User: The target is the Aspartic peptidase DDI1-type domain-containing protein from Dreissena polymorpha, possibly one domain of it. Its sequence: MTPKEEGQSVVICQVRSDSMFRIHVTLGDGLVVQAVIDTAAEVTLVSDRVFKKIPGDIPVLEHVSVMTAGRDLCMKGAIVGPVKIEIGGQTFTEKVCVAQIEDSMLLGLDFMRKHGIKIDIPRSTISIRDTVVSMSEEVVSDCLRVA
The starting minibinder, 77 residues long: PSEEERLFQEMKRMFRLHAKALRRKGNRVEILGIFRGYIVILWDGEYYLVLFRKDKKGDWNFINIEITKKQAERLLQ

A model of the two together, with the target as the first chain:
Amino acid sequence: MTPKEEGQSVVICQVRSDSMFRIHVTLGDGLVVQAVIDTAAEVTLVSDRVFKKIPGDIPVLEHVSVMTAGRDLCMKGAIVGPVKIEIGGQTFTEKVCVAQIEDSMLLGLDFMRKHGIKIDIPRSTISIRDTVVSMSEEVVSDCLRVA
Amino acid sequence: PSEEERLFQEMKRMFRLHAKALRRKGNRVEILGIFRGYIVILWDGEYYLVLFRKDKKGDWNFINIEITKKQAERLLQ
Repeated sequence: MTPKEEGQSVVICQVRSDSMFRIHVTLGDGLVVQAVIDTAAEVTLVSDRVFKKIPGDIPVLEHVSVMTAGRDLCMKGAIVGPVKIEIGGQTFTEKVCVAQIEDSMLLGLDFMRKHGIKIDIPRSTISIRDTVVSMSEEVVSDCLRVA
Repeated sequence: PSEEERLFQEMKRMFRLHAKALRRKGNRVEILGIFRGYIVILWDGEYYLVLFRKDKKGDWNFINIEITKKQAERLLQ
């Protein structure tokens, strides 16, 4: 009954897609994805599909096993970076974990702790470096009213 | 010609180069519609809204914004 099949390095995440708050995140130059604000993810993850779309050659630094909480399954992943990340006009350079997750990106506790992110649930916002960014439970429809 | 019309023609010209660049990584890109303000594509199974905008340096560039299938369908109507 042991589903563990991968190596000894472990990255723990909860992969959730329903009823979660999301923000727009720009990766590299000009790739904007929806990132789930995921306090249950210890590390920030980017899907393998999105990773292939990020401009430039981003080095793989380390191969890891990713343990998906609530499923008792491991999957292969990799720590990559540096990756340019832009949120609310603020630019960051980070290592992230790439894995075959369903969401495009999970913004995890590592990033939130490092940058002092505050989450305001009643207002559906996060604050980062004195900038307030709105979250949504779906792709922001206002982006579709392009003149 | 209007400024808007000049921009639209420039966008179309540059978009062909942009699409080629997106495909160079072995990615599959299908152009679903080119409109006067945006382009809708299917890029390796996911839908994107493509905008032509000035960056912080004042240069015109494409921004690729992930959207849902429902949003893409609405934009293509």
Structures and outcomes alike are computed, not measured: binding effects are predicted by scoring interfaces that a model built. The first round pairs two substitutions in the binder, p.Asp44Gln and p.Glu46Trp. What do the old residues do?

Advisor: Asp44 sits in a loop and makes only slight contact with the target's Lys52 and Lys53. Glu46, at the start of strand 3, lies against the target's Arg49 and forms salt bridges with Arg49 and Lys53.

Together, the substitutions are predicted to strongly destabilize the complex, so the starting design remains the incumbent. The model no longer places the binder with confidence, leaving no new contacts to read. A likely reason is that two acids facing a basic patch are gone, though this round can't divide the blame between them.

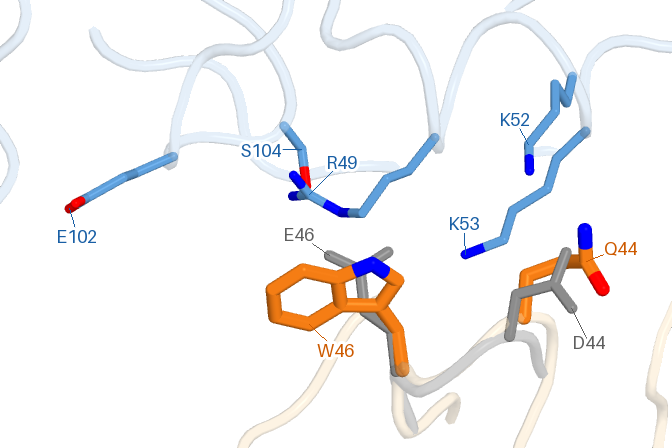
Close-up of p.Glu46Trp and p.Asp44Gln near target residues Arg49, Lys52 and Lys53, with the old side chains in gray, the new ones in orange and the target's residues in blue. Each close-up shows one of several predicted models, with close polar atoms joined by dashes; the text follows the consensus of the predictions, so the two can differ.

User: Now Glu46 alone, on the same starting design: p.Glu46Lys. The side chain stays long and polar, but its charge flips. What happens?

Advisor: The residue being replaced is the same one, with its salt bridges to the target's Arg49 and Lys53.

The lysine is predicted to destabilize the complex, again by a large margin, and the incumbent stands. No trustworthy placement comes out of the model. Here a single change is responsible, and the probable cause is simple: a positive side chain now faces two positive target residues.

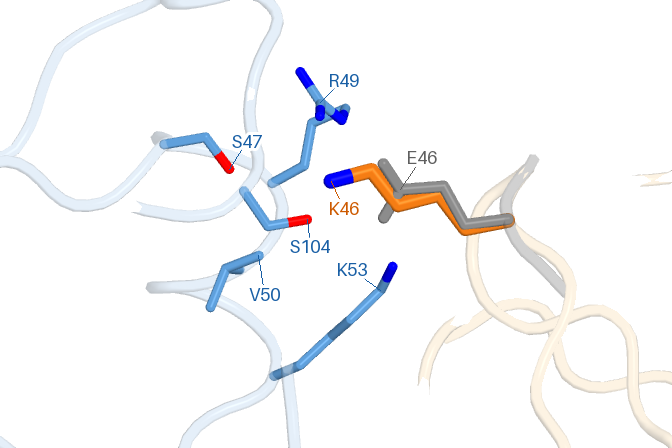
Close-up of p.Glu46Lys near target residues Arg49 and Lys53.

User: The next round moves to the strands, with p.Tyr48Trp and p.Asn64Phe together. What do Tyr48 and Asn64 contribute?

Advisor: Tyr48, in strand 3, packs against the target's Leu31 and Lys53 and also hydrogen-bonds to Lys53. Asn64, in strand 4, pairs through its backbone with the backbones of the target's Gly30 and Val32.

The pair is predicted to stabilize the complex, and the double variant becomes the incumbent. Trp48 gives up the hydrogen bond but now packs on Val33 as well as Leu31 and Lys53. Phe64 keeps both backbone pairings. Elsewhere, Asp44 gains a salt bridge with the target's Lys53 and Glu66 packs on Val33, while Trp43 loses a backbone hydrogen bond to Lys53. The larger aromatic surface at 48 probably helps, but neither substitution can claim the gain alone.

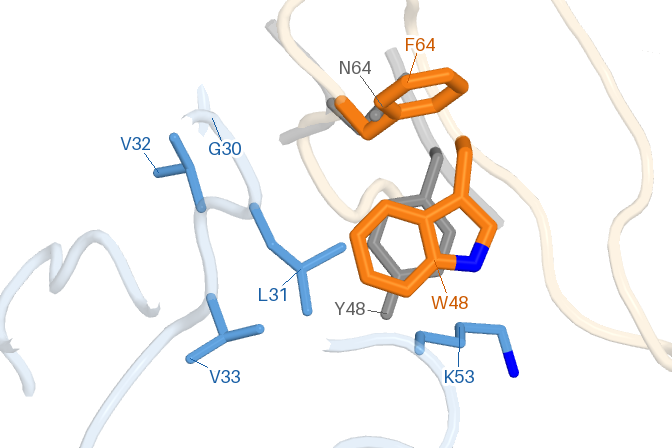
Close-up of p.Tyr48Trp and p.Asn64Phe near target residues Gly30, Leu31, Val32, Val33 and Lys53.

User: On that new incumbent, try p.Phe64Glu with p.Arg74Asn. Arg74 is in helix 2. Does either old side chain matter?

Advisor: Phe64's listed contacts are the backbone pairings with the target's Gly30 and Val32. Arg74 has no steady contact with the target.

The double substitution is predicted to destabilize the complex strongly, and the incumbent is unchanged. The modelled pose loses its reliability, so the fate of the strand pairing is unknown. Placing a charge where an aromatic ring had been may be the problem, but Arg74 changed too, so that remains open.

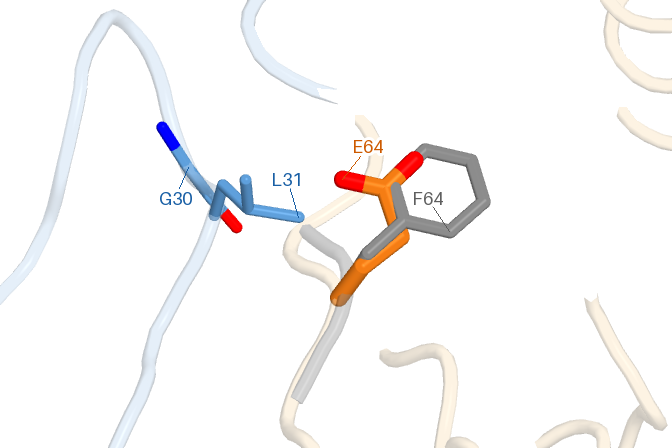
Close-up of p.Phe64Glu near target residues Gly30 and Leu31.

User: Two positions along the same strand is Glu66. What does it hold, and what about p.Glu66Tyr?

Advisor: Glu66 is busy. Its backbone pairs with the target's Val32, and its side chain packs on Val33, hydrogen-bonds to the backbone of Gln34 and hydrogen-bonds to Ser104.

Tyrosine is predicted to destabilize the complex by a wide margin, so Glu66 stays. The model can't settle on a dependable pose. Tyrosine is bulkier and lacks the carboxylate, which makes it a doubtful stand-in for a residue with so many polar contacts.

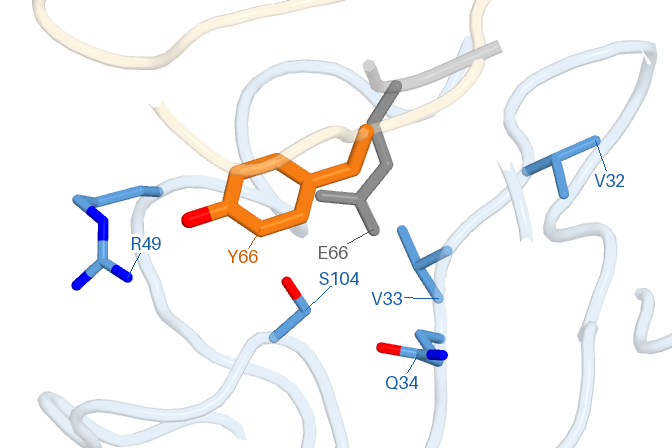
Close-up of p.Glu66Tyr near target residues Val32, Val33, Gln34 and Ser104.

User: Perhaps a smaller, greasy side chain would suit the neighboring valines better. How does p.Glu66Ile compare?

Advisor: It replaces the same set of contacts: the backbone pairing with the target's Val32, packing on Val33, and side-chain hydrogen bonds to Gln34's backbone and to Ser104.

Isoleucine too is predicted to destabilize the complex strongly, and the incumbent holds. This time there is a pose to inspect, though it has shifted. Ile66 keeps the pairing with Val32 and the packing on Val33, but both side-chain hydrogen bonds are gone, as is Glu46's salt bridge with the target's Lys53. The likely lesson is that hydrophobic contact doesn't make up for the lost polar ones.

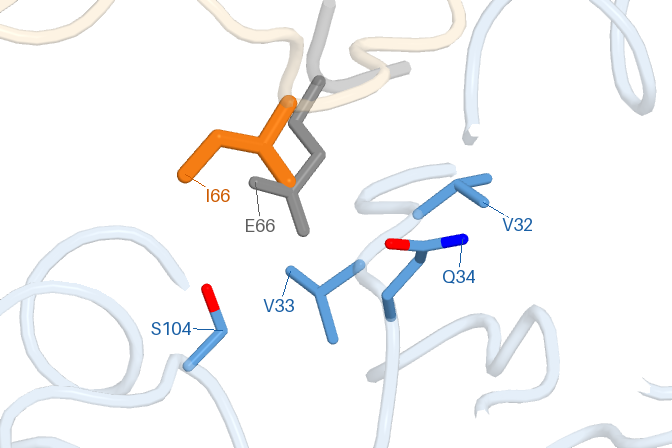
Close-up of p.Glu66Ile near target residues Val32, Val33, Gln34 and Ser104.

User: Back to position 46, with arginine this time: p.Glu46Arg alongside p.Tyr38Lys in strand 2. What is being given up?

Advisor: Tyr38 makes no steady contact with the target. Glu46 still packs on the target's Arg49 and bridges to both Arg49 and Lys53.

This pair is predicted to destabilize the complex severely, and the incumbent survives. Confidence in the pose collapses, so no replacement contacts can be described. Arginine would bring the same like-charge clash as lysine, which is a reasonable suspicion, but the change at 38 keeps it from being proven here.

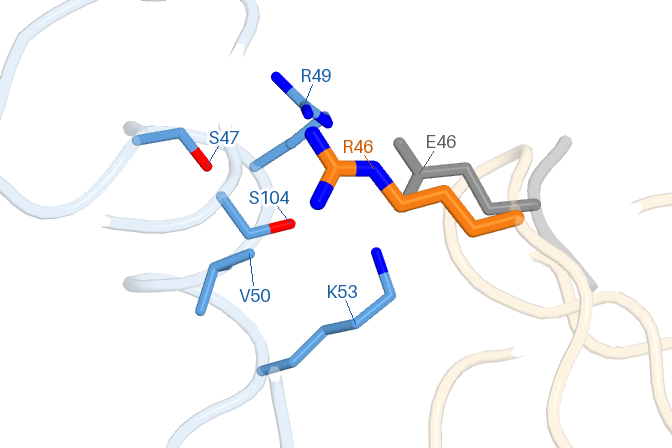
Close-up of p.Glu46Arg near target residues Arg49 and Lys53.

User: For Glu66, the gentlest swap seems to be p.Glu66Gln: nearly the same shape, no charge. Is that enough?

Advisor: The glutamate's work is as before: Val32 through the backbone, and Val33, the backbone of Gln34 and Ser104 through the side chain.

Even glutamine is predicted to destabilize the complex greatly, leaving the incumbent in place. Gln66 retains the pairing with the target's Val32 and the hydrogen bond to Ser104, but loses the packing on Val33 and the bond to Gln34's backbone. Ser104 alone is evidently not sufficient in the model. The missing negative charge is the plainest chemical difference and probably part of the cause.

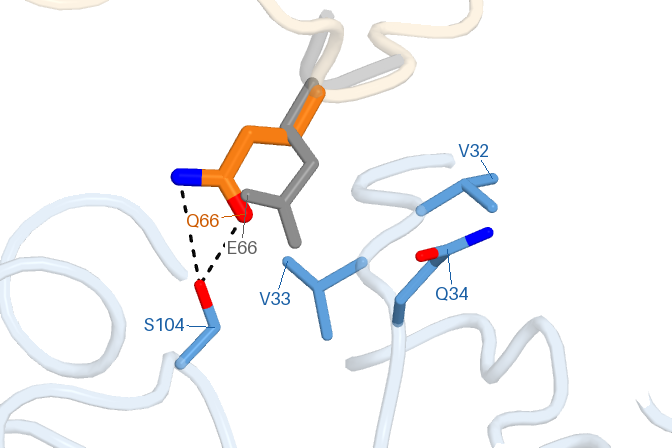
Close-up of p.Glu66Gln near target residues Val32, Val33, Gln34 and Ser104.

User: What about a site away from the target? Arg16 is in helix 1, and the substitution is p.Arg16Tyr.

Advisor: Arg16 has no steady contact with the target to lose.

The substitution is predicted to stabilize the complex, and the design carrying Tyr16 becomes the incumbent. Yet Tyr16 doesn't make a steady target contact either, and no other contact changes. The interface offers no explanation, so this gain is best taken as an unexplained prediction.

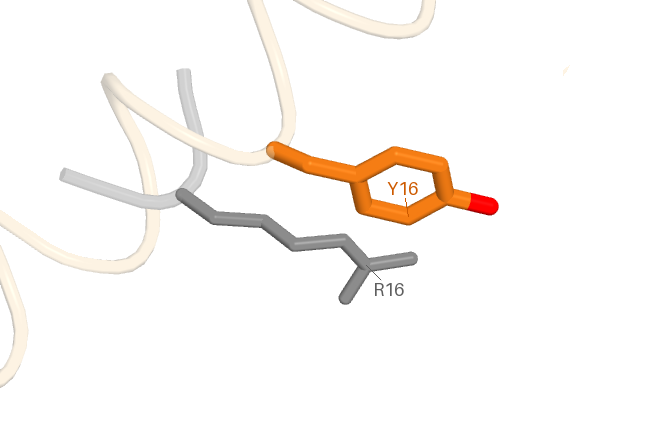
Close-up of p.Arg16Tyr, with no target residue close enough to be drawn.

User: With Tyr16 in place, consider p.Trp43Thr together with p.Arg74Glu. What are these two residues doing?

Advisor: Trp43, in strand 2, packs on the target's Leu31 and Lys53. Arg74 only grazes Ser141 and Leu144.

Together they are predicted to destabilize the complex heavily, so Trp43 and Arg74 both stay. Thr43 hydrogen-bonds to Lys53 and still packs on it, but no longer reaches Leu31, and Glu74 has no steady contact. Lys25 and Gly26 of the binder pick up hydrogen bonds to the target, while Glu66 loses its packing on Val33 and Gln71 its packing on Val140. New hydrogen bonds don't rescue the design. Loss of the large aromatic surface is a plausible cause, with the change at 74 unseparated.

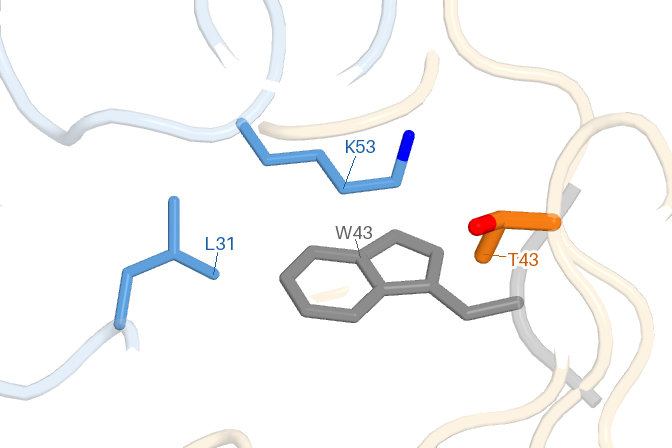
Close-up of p.Trp43Thr near target residues Leu31 and Lys53.

User: Next come p.Leu49Thr and p.Phe64Leu. One trims a hydrophobic residue in strand 3, the other swaps a ring for an aliphatic chain. What is there to lose?

Advisor: Leu49 packs on the target's Val139 and Cys143. Phe64 has its backbone pairings with Gly30 and Val32.

The combination is predicted to be strongly destabilizing for the complex, and the incumbent is kept. Thr49 has no steady target contact, whereas Leu64 preserves both pairings. The pose also shifts: Trp43 loses Leu31, Asp44 its salt bridge with Lys53, and Gln71 its packing on Val140. Threonine's smaller, more polar side chain may account for the lost contacts at 49, but this round doesn't show which substitution costs more.

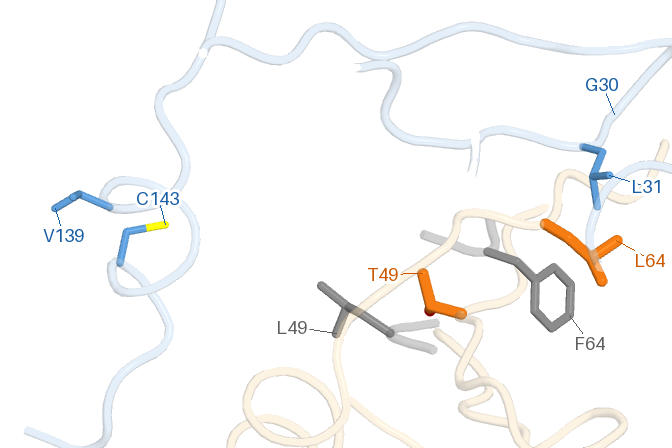
Close-up of p.Phe64Leu and p.Leu49Thr near target residues Gly30, Leu31, Val139 and Cys143.

User: Glutamate at 64 was tried earlier with a partner. What if p.Phe64Glu stands alone?

Advisor: The old residue is Phe64, paired through its backbone with the target's Gly30 and Val32.

Alone, the glutamate is predicted to destabilize the complex by a large amount, and Phe64 remains. Again the model offers no pose worth trusting. This shows that the substitution is harmful without any help from position 74. Trading an aromatic side chain for a charged one is the likely trouble.

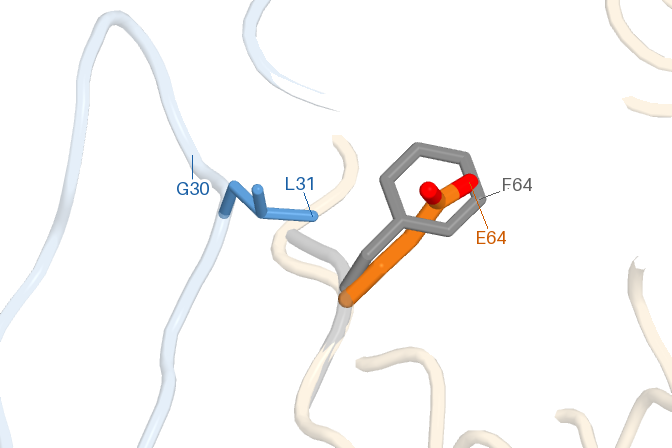
Close-up of p.Phe64Glu near target residues Gly30 and Leu31.

User: Asn27 is in a loop after helix 1. Does it touch the target, and what would p.Asn27Phe do?

Advisor: Asn27 makes no steady contact with the target.

Phenylalanine is predicted to stabilize the complex, and this design takes over as the incumbent. Phe27 now packs on the target's Lys52 and Lys53, while Asp44's salt bridge with Lys53 disappears. The probable benefit is new contact between the ring and the lysine side chains, at a site that had been idle.

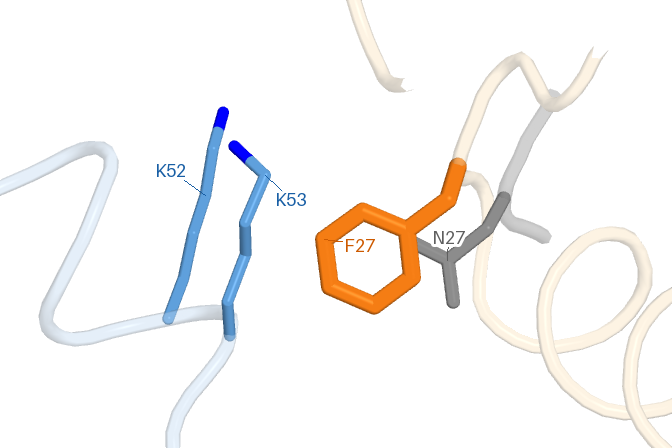
Close-up of p.Asn27Phe near target residues Lys52 and Lys53.

User: Now Trp43 by itself, with a substitution that stays hydrophobic: p.Trp43Leu. Does leucine serve?

Advisor: Trp43 packs on the target's Leu31 and Lys53.

Leucine is predicted to destabilize the complex strongly, so the incumbent keeps its tryptophan. Leu43 still packs on Lys53 but misses Leu31, and Phe27 loses its packing on Lys52. Being hydrophobic is apparently not enough; leucine is smaller and has no aromatic ring, which probably explains the lost contact.

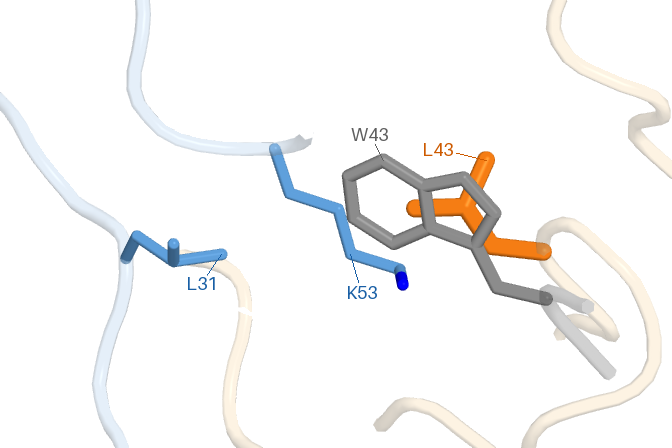
Close-up of p.Trp43Leu near target residues Leu31 and Lys53.

User: And p.Phe64Leu without the change at 49?

Advisor: Phe64 is listed with the same two backbone pairings, to the target's Gly30 and Val32.

Leucine alone is predicted to destabilize the complex, and the effect is large. The incumbent stands. Leu64 keeps both pairings, so they can't explain the result. The losses are nearby: Trp43 no longer packs on Leu31, Asp44 loses a salt bridge with Lys52, and Ile63 leaves Gly30. Perhaps the aromatic ring supports this arrangement in a way leucine doesn't, though the contacts don't show how.

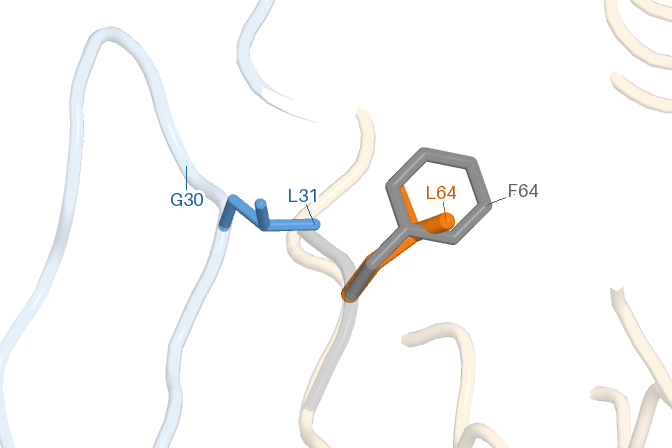
Close-up of p.Phe64Leu near target residues Gly30 and Leu31.

User: Two acids change at once in the next round: p.Glu46Asp and p.Glu66Gly. What are they contributing in the current design?

Advisor: Glu46 packs on the target's Arg49 and forms a salt bridge with it. Glu66 has its backbone pairing with Val32 and its side-chain contacts with Val33, Gln34's backbone and Ser104.

The pair is predicted to destabilize the complex, plainly though less drastically than many earlier changes, and the incumbent remains. Asp46 keeps the salt bridge but not the packing. Gly66 keeps only the backbone pairing, as expected without a side chain. The pose shifts, and Trp43 loses Leu31 while Asp44 loses Lys52. The bare glycine is the natural suspect, pending a test of Asp46 alone.

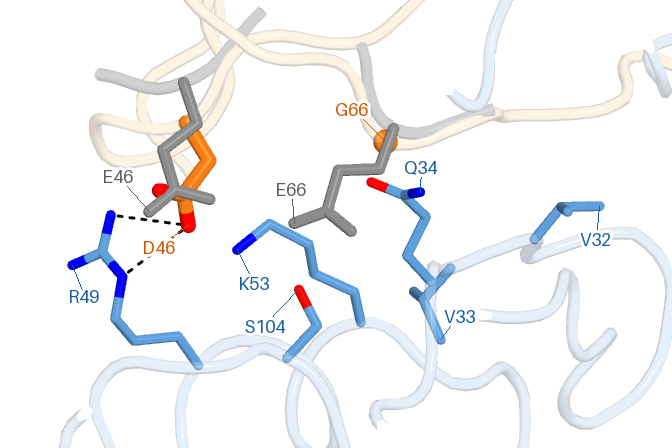
Close-up of p.Glu66Gly and p.Glu46Asp near target residues Val32, Val33, Gln34, Arg49 and Ser104.

User: Then take p.Glu46Asp alone. The charge stays and the side chain shortens. Does that matter?

Advisor: Glu46 both packs on the target's Arg49 and bridges to it.

The substitution is predicted to leave the complex's stability about the same. With no gain to carry forward, the incumbent keeps Glu46. Asp46 holds the salt bridge and loses the packing, so the negative charge is probably what counts most here. It also suggests that the harm in the previous pair came mainly from losing Glu66's side chain.

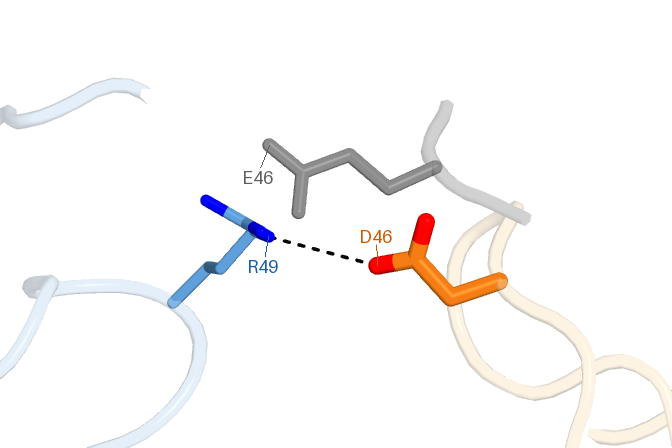
Close-up of p.Glu46Asp near target residue Arg49.

User: Since Phe27 sits beside two lysines, an acid could look attractive there. What about p.Phe27Glu?

Advisor: Phe27 packs on the target's Lys52 and Lys53.

Glutamate is predicted to destabilize the complex strongly, and the incumbent retains Phe27. Glu27 makes no steady contact with the target at all; Asp44's salt bridge merely switches from Lys52 to Lys53. Opposite charge alone doesn't secure this spot, and the lost ring contact is the likely cost.

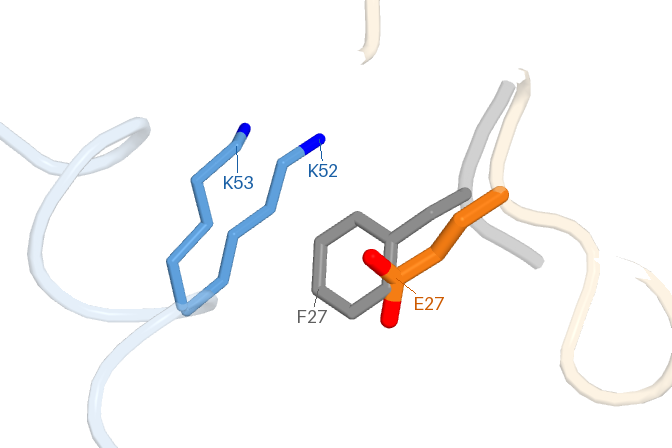
Close-up of p.Phe27Glu near target residues Lys52 and Lys53.

User: Which design is the best overall, and how does it differ from the start?

Advisor: It is the incumbent carrying p.Arg16Tyr, p.Asn27Phe, p.Tyr48Trp and p.Asn64Phe. It is predicted to form a far more stable complex than the starting design, with a confidently modelled interface. Whether it really binds is unknown. Its sequence: PSEEERLFQEMKRMFYLHAKALRRKGFRVEILGIFRGYIVILWDGEYWLVLFRKDKKGDWNFIFIEITKKQAERLLQ

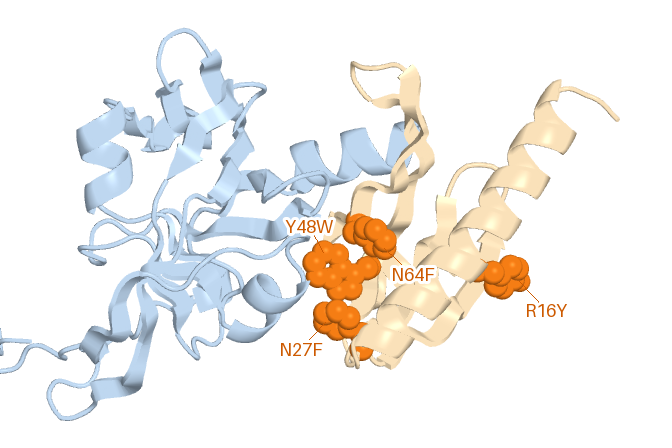
The whole final complex, with the target in pale blue, the binder in pale orange and the side chains that differ from the start as orange spheres.

User: So what does this target want from a binder?

Advisor: The predictions favor a mix of broad aromatic contacts and well-placed acids. Around the target's Leu31, Val33, Lys52 and Lys53, they favor Trp43, Trp48 and Phe27. Leucine fails at 43, and glutamate fails at 27 despite the lysines. Trp48 arrived together with Phe64, so its own share is unproven.

At 46, facing Arg49, they favor a negative charge: aspartate is about as good as glutamate, lysine is strongly unfavorable, and arginine and tryptophan fail in company with other changes. At 66 they favor glutamate specifically. Tyrosine, isoleucine and glutamine each fail alone, and glycine fails beside a substitution that is neutral by itself. Keeping only the packing on Val33, or only the hydrogen bond to Ser104, isn't enough.

At 64 they favor phenylalanine over leucine or glutamate, even though leucine keeps the backbone pairing with Gly30 and Val32. Leu49 is worth keeping, more tentatively, for its contact with Val139 and Cys143. Tyr16 is favored too, for reasons the contacts don't reveal.

What to avoid, then, is positive charge opposite Arg49, trimming the aromatic residues, and treating Glu66 as replaceable because its backbone pairing would survive.